User: How can a nanobody grip a surface that mixes exposed aromatic rings, acidic side chains and bare loop backbone? The site is on a jacalin-type lectin domain-containing protein from Aspergillus.

Target: MSDPEPIPRPERDLVKNNRVGSRGGNPHEILGKRVVKLAAMKKRFLQNPVNYAITGIEITTDSTTEKYGDWNSGPESTETSQITFGEDERVTEFVIWAWDWVDSIQIKTSKQQWHFGGTGGAARKQDIGTGKLVGFDLSAGYRLDSLGSIFERP

Starting nanobody: QVKLQQSGGGLVQPGGSLRLSCAASESIFGRPIVGWYRQAPGNQRELVATINSMGDTYYADSVKGRFTISRDNAKNTVYLQMNNLEPGDTAVYYCNLVRYFRRYDYEQYWGQGTQVTVSS

Structure prediction before any mutation:
């Protein structure tokens, strides 16, 4: 029998970065043709009024919007921010700071920079592939416990 | 070891202005939180203003609108601009630098203190 088995068409070639942070919370994956918007909420710790960490993240793709983590606003302790990506806009740097939770996220593109969260954690530079952000792997519960970015592979 | 060298301060009349400076003696790695505390005789030290490396600020209610904290990262220096000073602002002012290694593990450094006296 000389006929080869059909080669399955691969799903998209992706760079899936390991999640940065801890194993807490419930795991999630969100994936689309592209990420259109990322919003986040940060919350203060009790002892220092400018010591923040990220508690919630909202991810909008071409097809869906999902919220994860804690979006409950406290009057004195919460702030939000977002970044929106143009269709041809590409990420040039993506850094996540975390220890046992995600503290901050930094994103640089050809058109803008965005850095949101607190000042704790250790830096974990993401492999950005072609710079086309297409999704996230994460875990969350009452907070954002871990985050990994998903990019299109070169 | 990080040393914090304060400058500024002194005697000023009510309504006057002063600018306090706090320079780190060497480069500080990480993303420290820096701020100003004050202590008047017979009182506990209180937080006046603080700023993180991302520019978020906090001010005590008693100084909001009159004091401005800022930082110059190139010079490793933090400033406190104090306007419309009142006799109640009289205190020794201390700069403070906190660097977190983990959620609850940190190093803390204090400047030597500088006297601010507001008196007619």
């Amino acid at each position: 029998m000389s006929d080869p088995e059909p080669i399955p068409r691969p799903e998209r070639d992706l760079v899936k970065n390991n999640r940065v942070g801890s194993r807490g919370g419930n795991p999630h994956e969100i994936l689309g043709k592209r990420v259109v918007k990322l919003a986040a909420m940060k919350k203060r710790f009790l002892q220092n009024p400018v010591n923040y960490a990220i508690t919630g993240i909202e991810i909008t793709t071409d097809s869906t919007t999902e919220k994860y983590g804690d979006w409950n606003s406290g009057p004195e302790s919460t702030e939000t921010s977002q970044i929106t990506f143009g269709e041809d806009e590409r990420v040039t740097e993506f850094v996540i700071w975390a220890w046992d939770w995600v503290d901050s996220i930094q994103i640089k593109t050809s058109k803008q920079q965005w850095h949101f969260g607190g000042t704790g954690g250790a830096a974990r530079k993401q492999d950005i592939g072609t710079g086309k952000l297409v999704g996230f792997d994460l875990s969350a519960g009452y907070r954002l416990d871990s985050l990994g970015s998903i990019f299109e592979r070169p | 070891q990080v040393k914090l060298q304060q400058s500024g301060g002194g005697l000023v009349q009510p309504g006057g202005s002063l600018r306090l400076s706090c320079a780190a003696s060497e480069s500080i790695f990480g993303r420290p939180i820096v701020g100003w505390y004050r202590q008047a005789p017979g009182n506990q030290r209180e937080l006046v203003a603080t700023i993180n490396s991302m520019g978020d600020t906090y001010y005590a209610d008693s100084v909001k609108g009159r004091f401005t904290i800022s930082r110059d990262n190139a010079k490793n220096t933090v400033y406190l601009q104090m306007n419309n000073l009142e006799p109640g602002d009289t205190a020794v002012y201390y700069c403070n630098l906190v660097r977190y290694f983990r959620r609850y593990d940190y190093e803390q450094y204090w400047g030597q203190g500088t006297q601010v006296t507001v008196s007619s």

Advisor: It has to cover the rings while offering partners to the polar groups it takes out of water. All structures and binding effects here are computed, not measured. Numbering runs sequentially along each chain, with no antibody scheme.

User: Round 1 changes the binder with R31L, T50Y and R103I. R31 touches the target's W97 and hydrogen bonds to its S104 and G118–G120 backbone. T50 meets target P49 and V50, while R103 touches target F45 and W101 and forms salt bridges with D100 and D103. What happens?

Advisor: The variant ranks lower than the start and has no reliable placement. Hydrophobic side chains cannot replace the arginines' polar bonds, a plausible cause, though T50Y may contribute.

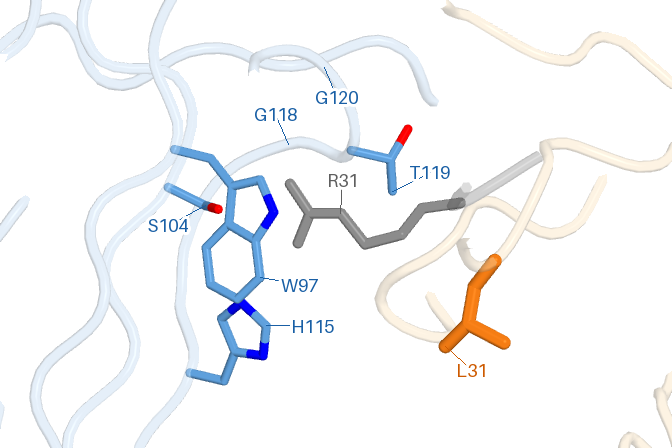
R31L overlaid on the earlier pose near target W97, S104 and G118–G120, with the old side chain gray, the new one orange and target residues blue. Dashes in these pictures mark polar contacts in a single prediction; some don't hold up in repeat predictions, and the text doesn't count them.

User: Round 2 tries R102S and R103W on the start. R102 only grazes target W99, and R103 holds its salt bridges.

Advisor: This is predicted to be harmful, and the binding pose is uncertain. Tryptophan may be too bulky and too weakly polar for the spot beside the target's aspartates.

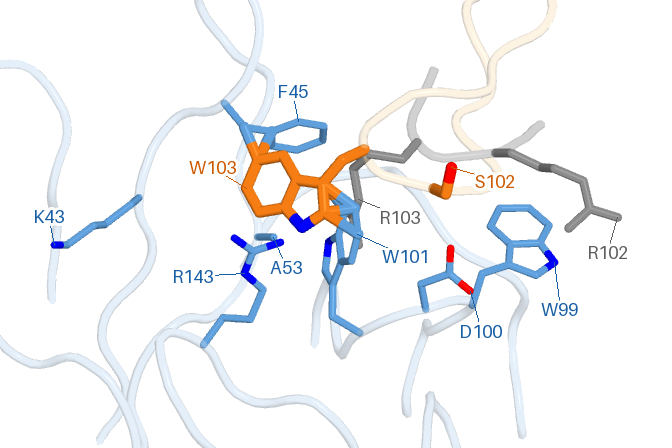
R103W and R102S near target F45, W99, D100 and W101.

User: Round 3 replaces the same arginines with R102T and R103H.

Advisor: The pair is expected to enhance affinity greatly and becomes the best design so far. H103 nestles against target F45, W99 and W101 and hydrogen bonds to D100, W101 and D103. Binder Y104 gains contact with target W101, while T102 stays marginal. Histidine's compact, polar ring probably suits both the aromatics and the acids, although neither change is tested alone.

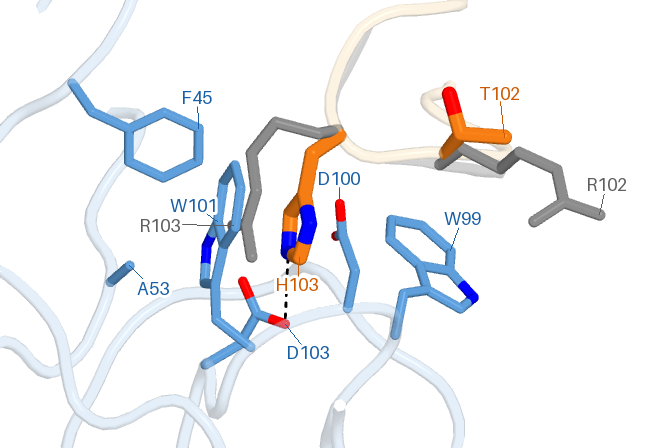
R103H and R102T with target F45, W99, D100, W101 and D103.

User: Round 4 adds S53D, M54Y and F101V. M54 lies against target H115, F116 and T119; S53 brushes target T119, and F101 brushes W99.

Advisor: It ranks lower than the round 3 design. Y54 keeps target H115 and hydrogen bonds to the G117 and G118 backbone, while D53 and V101 remain peripheral. Binder I33 trades target N48 and V50 for T119, and binder L47 leaves target P49. These shifts don't identify which change is responsible.

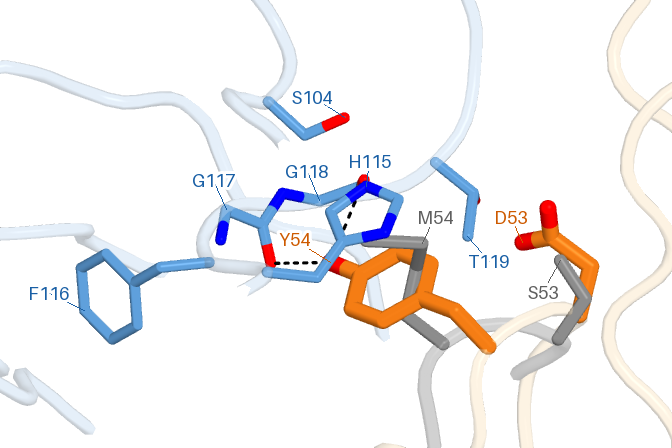
M54Y and S53D near target H115–T119, with the old binder overlaid on the new pose.

User: Round 5 takes S53G, Y58F and F101V. Y58 rests on target P49, and the other two hardly reach the target.

Advisor: The set is predicted to be helpful, so all three carry forward. F58 keeps target P49, and G53 and V101 stay at the margin. Binder R31 gains target W99, and M54 gains G117. Phenylalanine may suit the nonpolar proline, or glycine may let CDR2 settle differently.

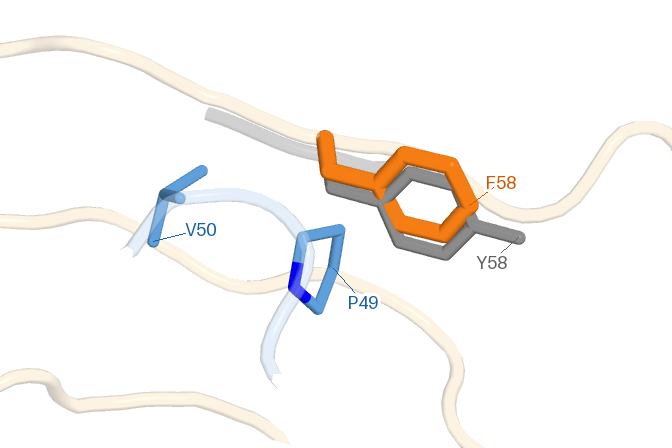
Y58F beside target P49 and V50.

User: Round 6 brings T50Y and N52V. T50 touches target P49 and V50; N52 touches V50 and T119 and hydrogen bonds to the V50 backbone.

Advisor: Affinity is expected to fall. Y50 retains only target V50, and V52 only T119. Binder R31 regains bonds to target S104 and G118, but I33 loses N48 and N51. Removing the asparagine's hydrogen bond while adding a large ring nearby may unseat this patch.

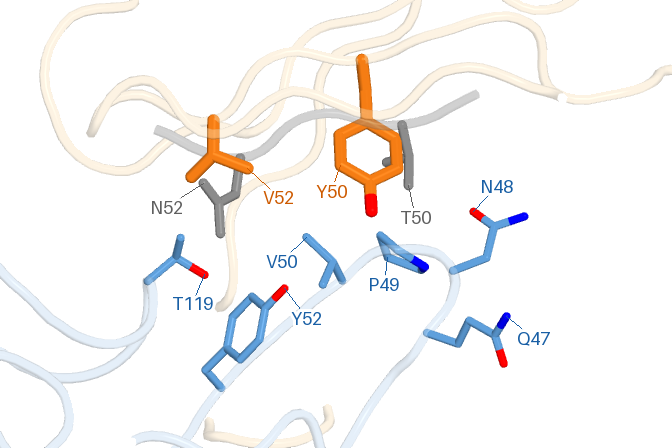
N52V and T50Y near target N48, P49, V50 and T119.

User: Round 7 is R31L, T57I and Y104Q. Here R31 touches target W99 and bonds through its backbone to T119, T57 skims target V50, and Y104 leans on target W101.

Advisor: This ranks far lower than the best design so far. L31 keeps the backbone bond and touches target W97, T119 and G120, and I57 remains marginal. Q104 has no lasting contact. Losing the ring against the target's tryptophan is a likely cost, as is losing arginine's polar reach.

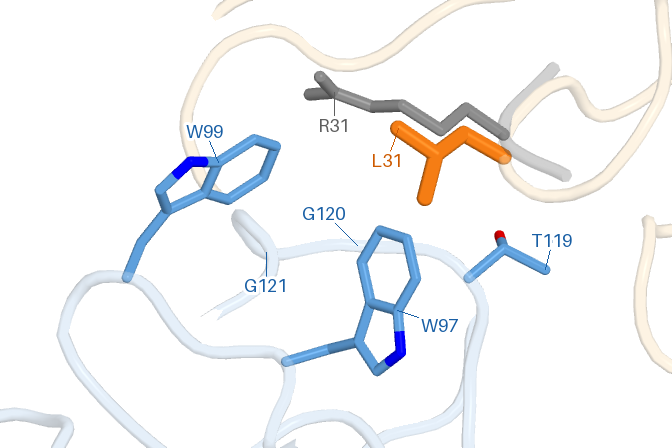
R31L among target W97, W99, T119 and G120.

User: Round 8 combines M54Y, Y100F and T102G. M54 spans target H115–G117 and T119. Y100 touches target W99 and hydrogen bonds to N51, and T102 is barely in reach of W99.

Advisor: The combination ranks higher and is the new best design so far. The pose shifts: F100 sits against target L46, P49 and N51, Y54 meets H115, and G102 stays peripheral. Binder R31 recovers target W97, S104 and G118, while I33 leaves N48 and V50. Shedding the hydroxyl may let F100 fit a more hydrophobic spot. M54Y was also in round 4, so its effect cannot be read apart from its companions.

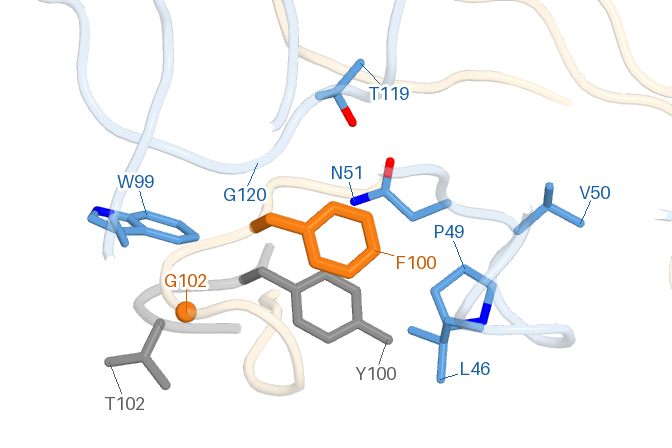
Y100F and T102G near target L46, P49, N51 and W99.

User: Round 9 tries N52D, Y54V and H103Y. N52 now touches target T119, Y54 touches H115, and H103 is bonded within the target's aromatic and acidic cluster.

Advisor: They are predicted to be very harmful. Yet D52 and V54 keep the same partners, and Y103 still meets the rings and hydrogen bonds to target D103 and the W99–W101 backbone. The contacts don't explain the drop, though a partly buried charge at 52 could be costly.

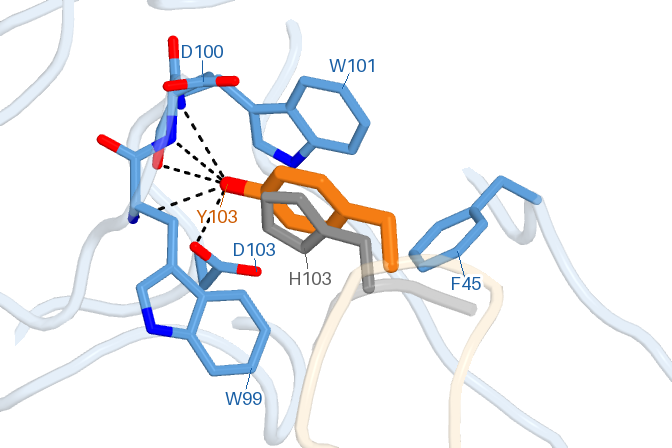
H103Y with target F45, W99, D100, W101 and D103.

User: Round 10 pairs N52L with F100Y. N52 contacts target T119, and F100 contacts L46, P49 and N51.

Advisor: A large reduction in affinity is expected. Y100 keeps those neighbors and adds a hydrogen bond to the target's P49 backbone, while L52 moves to V50. Binder Y37 loses its bond to target N48, and F58 loses V50. The new bond may not make up for disturbing the rest of that loop's contacts.

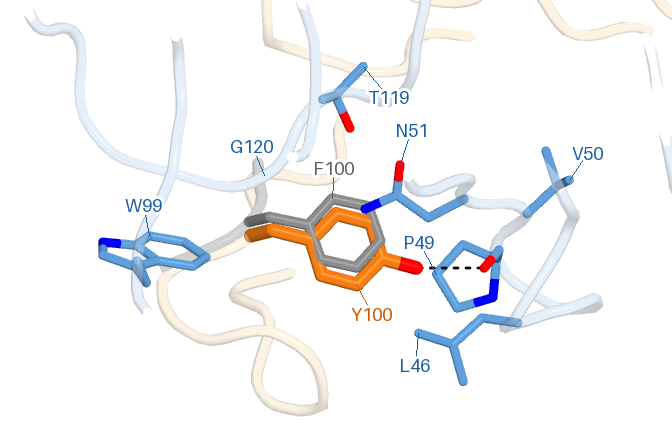
F100Y near target L46, P49, V50 and N51.

User: Round 11 uses Y54F, at target H115, and H103F, where histidine bonds to target D100, W101 and D103.

Advisor: The variant ranks much lower, with no dependable pose. Both positions stay aromatic but lose their side-chain hydrogen bonding, which suggests that rings alone are insufficient.

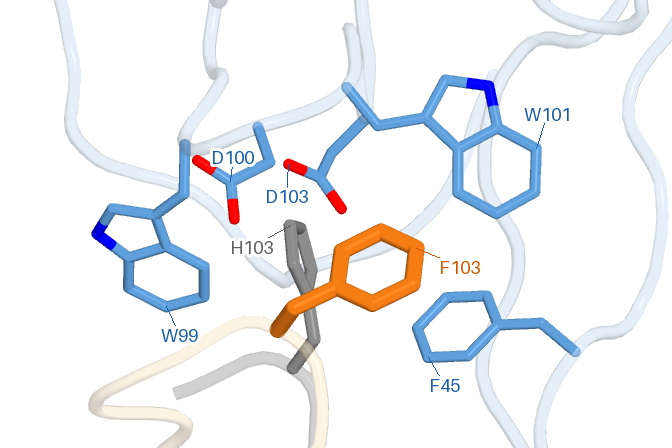
H103F beside target F45, W99, D100, W101 and D103.

User: Round 12 changes those same two residues with Y54D and H103L.

Advisor: This is predicted to be strongly harmful, and the binder cannot be placed with confidence. Aspartate removes the ring beside target H115, and leucine offers the target's acids no partner. Either could matter.

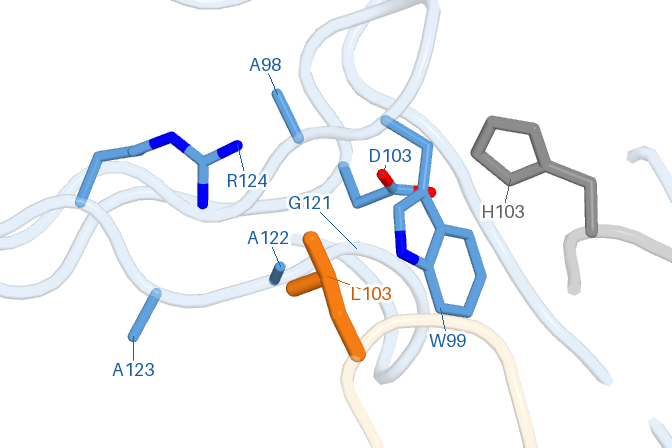
H103L overlaid on the earlier pose, with target W99, D103 and G121–R124.

User: Round 13 is R31S and F58P. R31 lies on target W97 and hydrogen bonds to S104, H115 and the G118–G120 backbone. F58 covers target V50.

Advisor: Affinity is expected to drop sharply. S31 only skims target T119, P58 only skims target Y52, and binder Y37 loses target N48. Serine is probably too short for arginine's network, and proline may distort the binder's strand as well as uncovering V50.

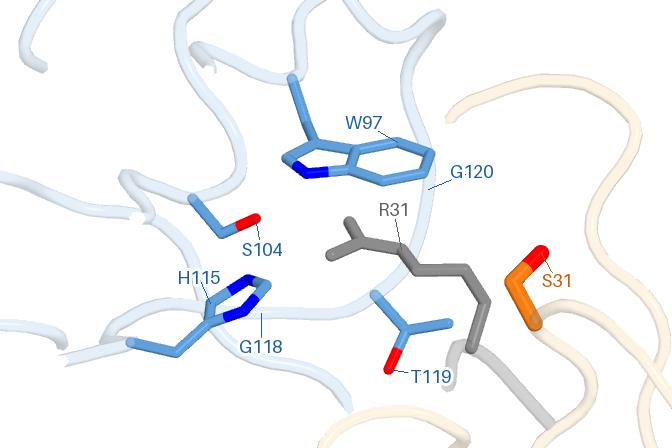
R31S near target W97, S104, H115 and G118–G120.

User: Round 14 tries Y54R and D56N. Y54 rests against target H115, and D56 makes glancing contact with target K42, H115 and G117.

Advisor: It ranks far lower, and its placement is unresolved. Both changes make CDR2 more positive near target K42, so repulsion is one possible reason.

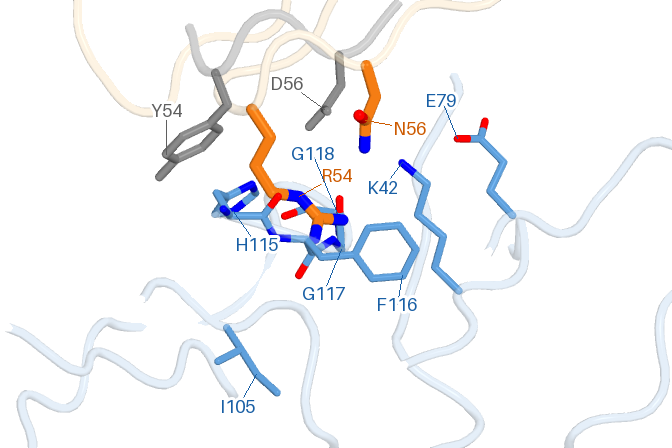
Y54R and D56N overlaid on the earlier pose near target K42, E79 and H115.

User: Round 15 makes H103V and Y106S. H103 sits among the target's rings and aspartates, and Y106 lies against target P49.

Advisor: The prediction is that this is very harmful, with no trustworthy pose. Valine cannot make histidine's hydrogen bonds and serine offers the proline little surface, so two separate contacts are probably weakened.

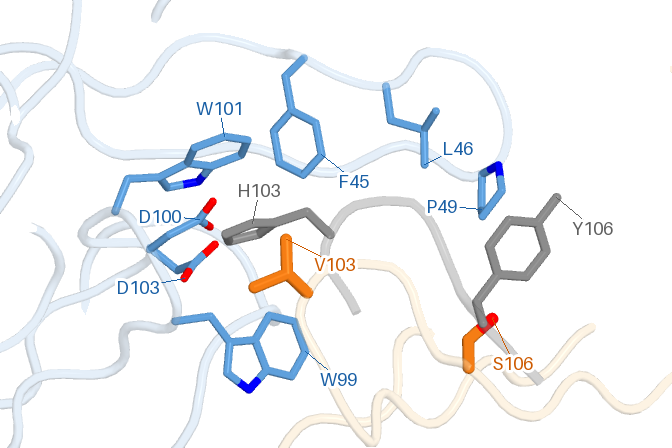
H103V and Y106S overlaid on the earlier pose near target F45, P49, W101 and D103.

User: Round 16 makes F29S and I33V in CDR1. F29 has no persistent target contact, and I33 touches target T119.

Advisor: These are expected to enhance affinity relative to the round 8 design, and both are kept. S29 stays off the interface, V33 retains target T119, and binder R31 loses its bond to the T119 backbone. The contacts offer no clear reason; the smaller side chains may ease the loop's fit.

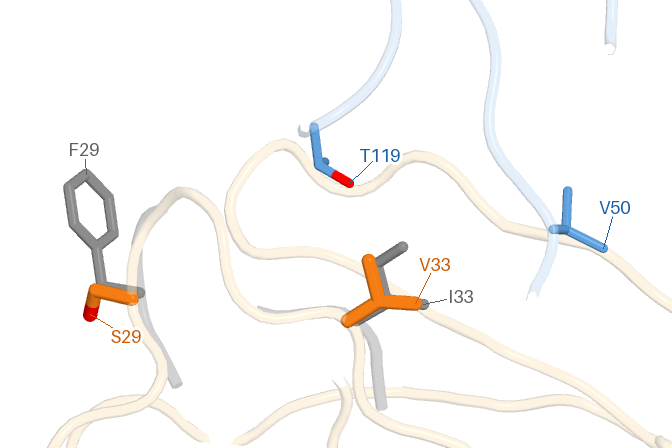
I33V and F29S with target V50 and T119.

User: Which design is best overall?

Advisor: The round 16 design, which ranks far higher than the start and has a confidently predicted interface. It carries F29S, I33V, S53G, M54Y, Y58F, Y100F, F101V, R102G and R103H.

Final nanobody: QVKLQQSGGGLVQPGGSLRLSCAASESISGRPVVGWYRQAPGNQRELVATINGYGDTFYADSVKGRFTISRDNAKNTVYLQMNNLEPGDTAVYYCNLVRFVGHYDYEQYWGQGTQVTVSS

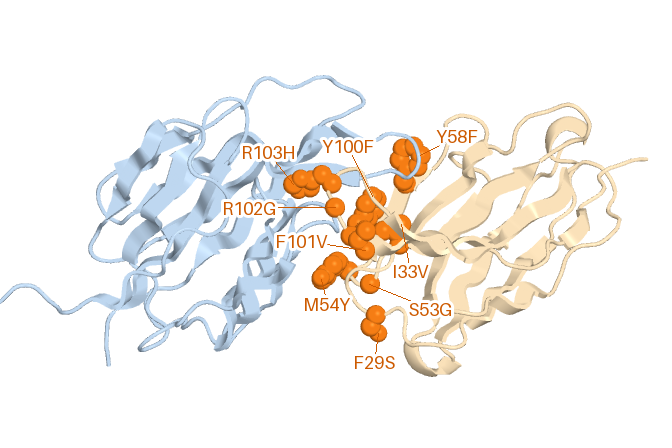
The final complex, with the target pale blue, the binder pale orange and side chains that differ from the start as orange spheres.

User: What does this target want from a binder?

Advisor: The predictions favor histidine at binder position 103, a small polar ring that meets target F45, W99 and W101 while bonding to D100 and D103, with aromatic Y104 alongside. They favor arginine at 31, long enough to cross target W97 and bond to S104, H115 and the glycine-rich loop. The target's L46, P49 and V50 suit hydrophobic cover from binder V98, F100, Y106 and F58. Binder Y37 bonds to target N48, Y54 meets H115, and V33 and N52 meet T119. Small residues are tolerated at peripheral positions 29, 53, 101 and 102.

They disfavor variants with purely hydrophobic or larger rings at 103, aliphatic residues there, or replacements for R31 or N52. The same goes for tyrosine at 50, charge at 54, proline at 58, and loss of the rings at 104 or 106. Since every change came with others, these single-position preferences remain inferences.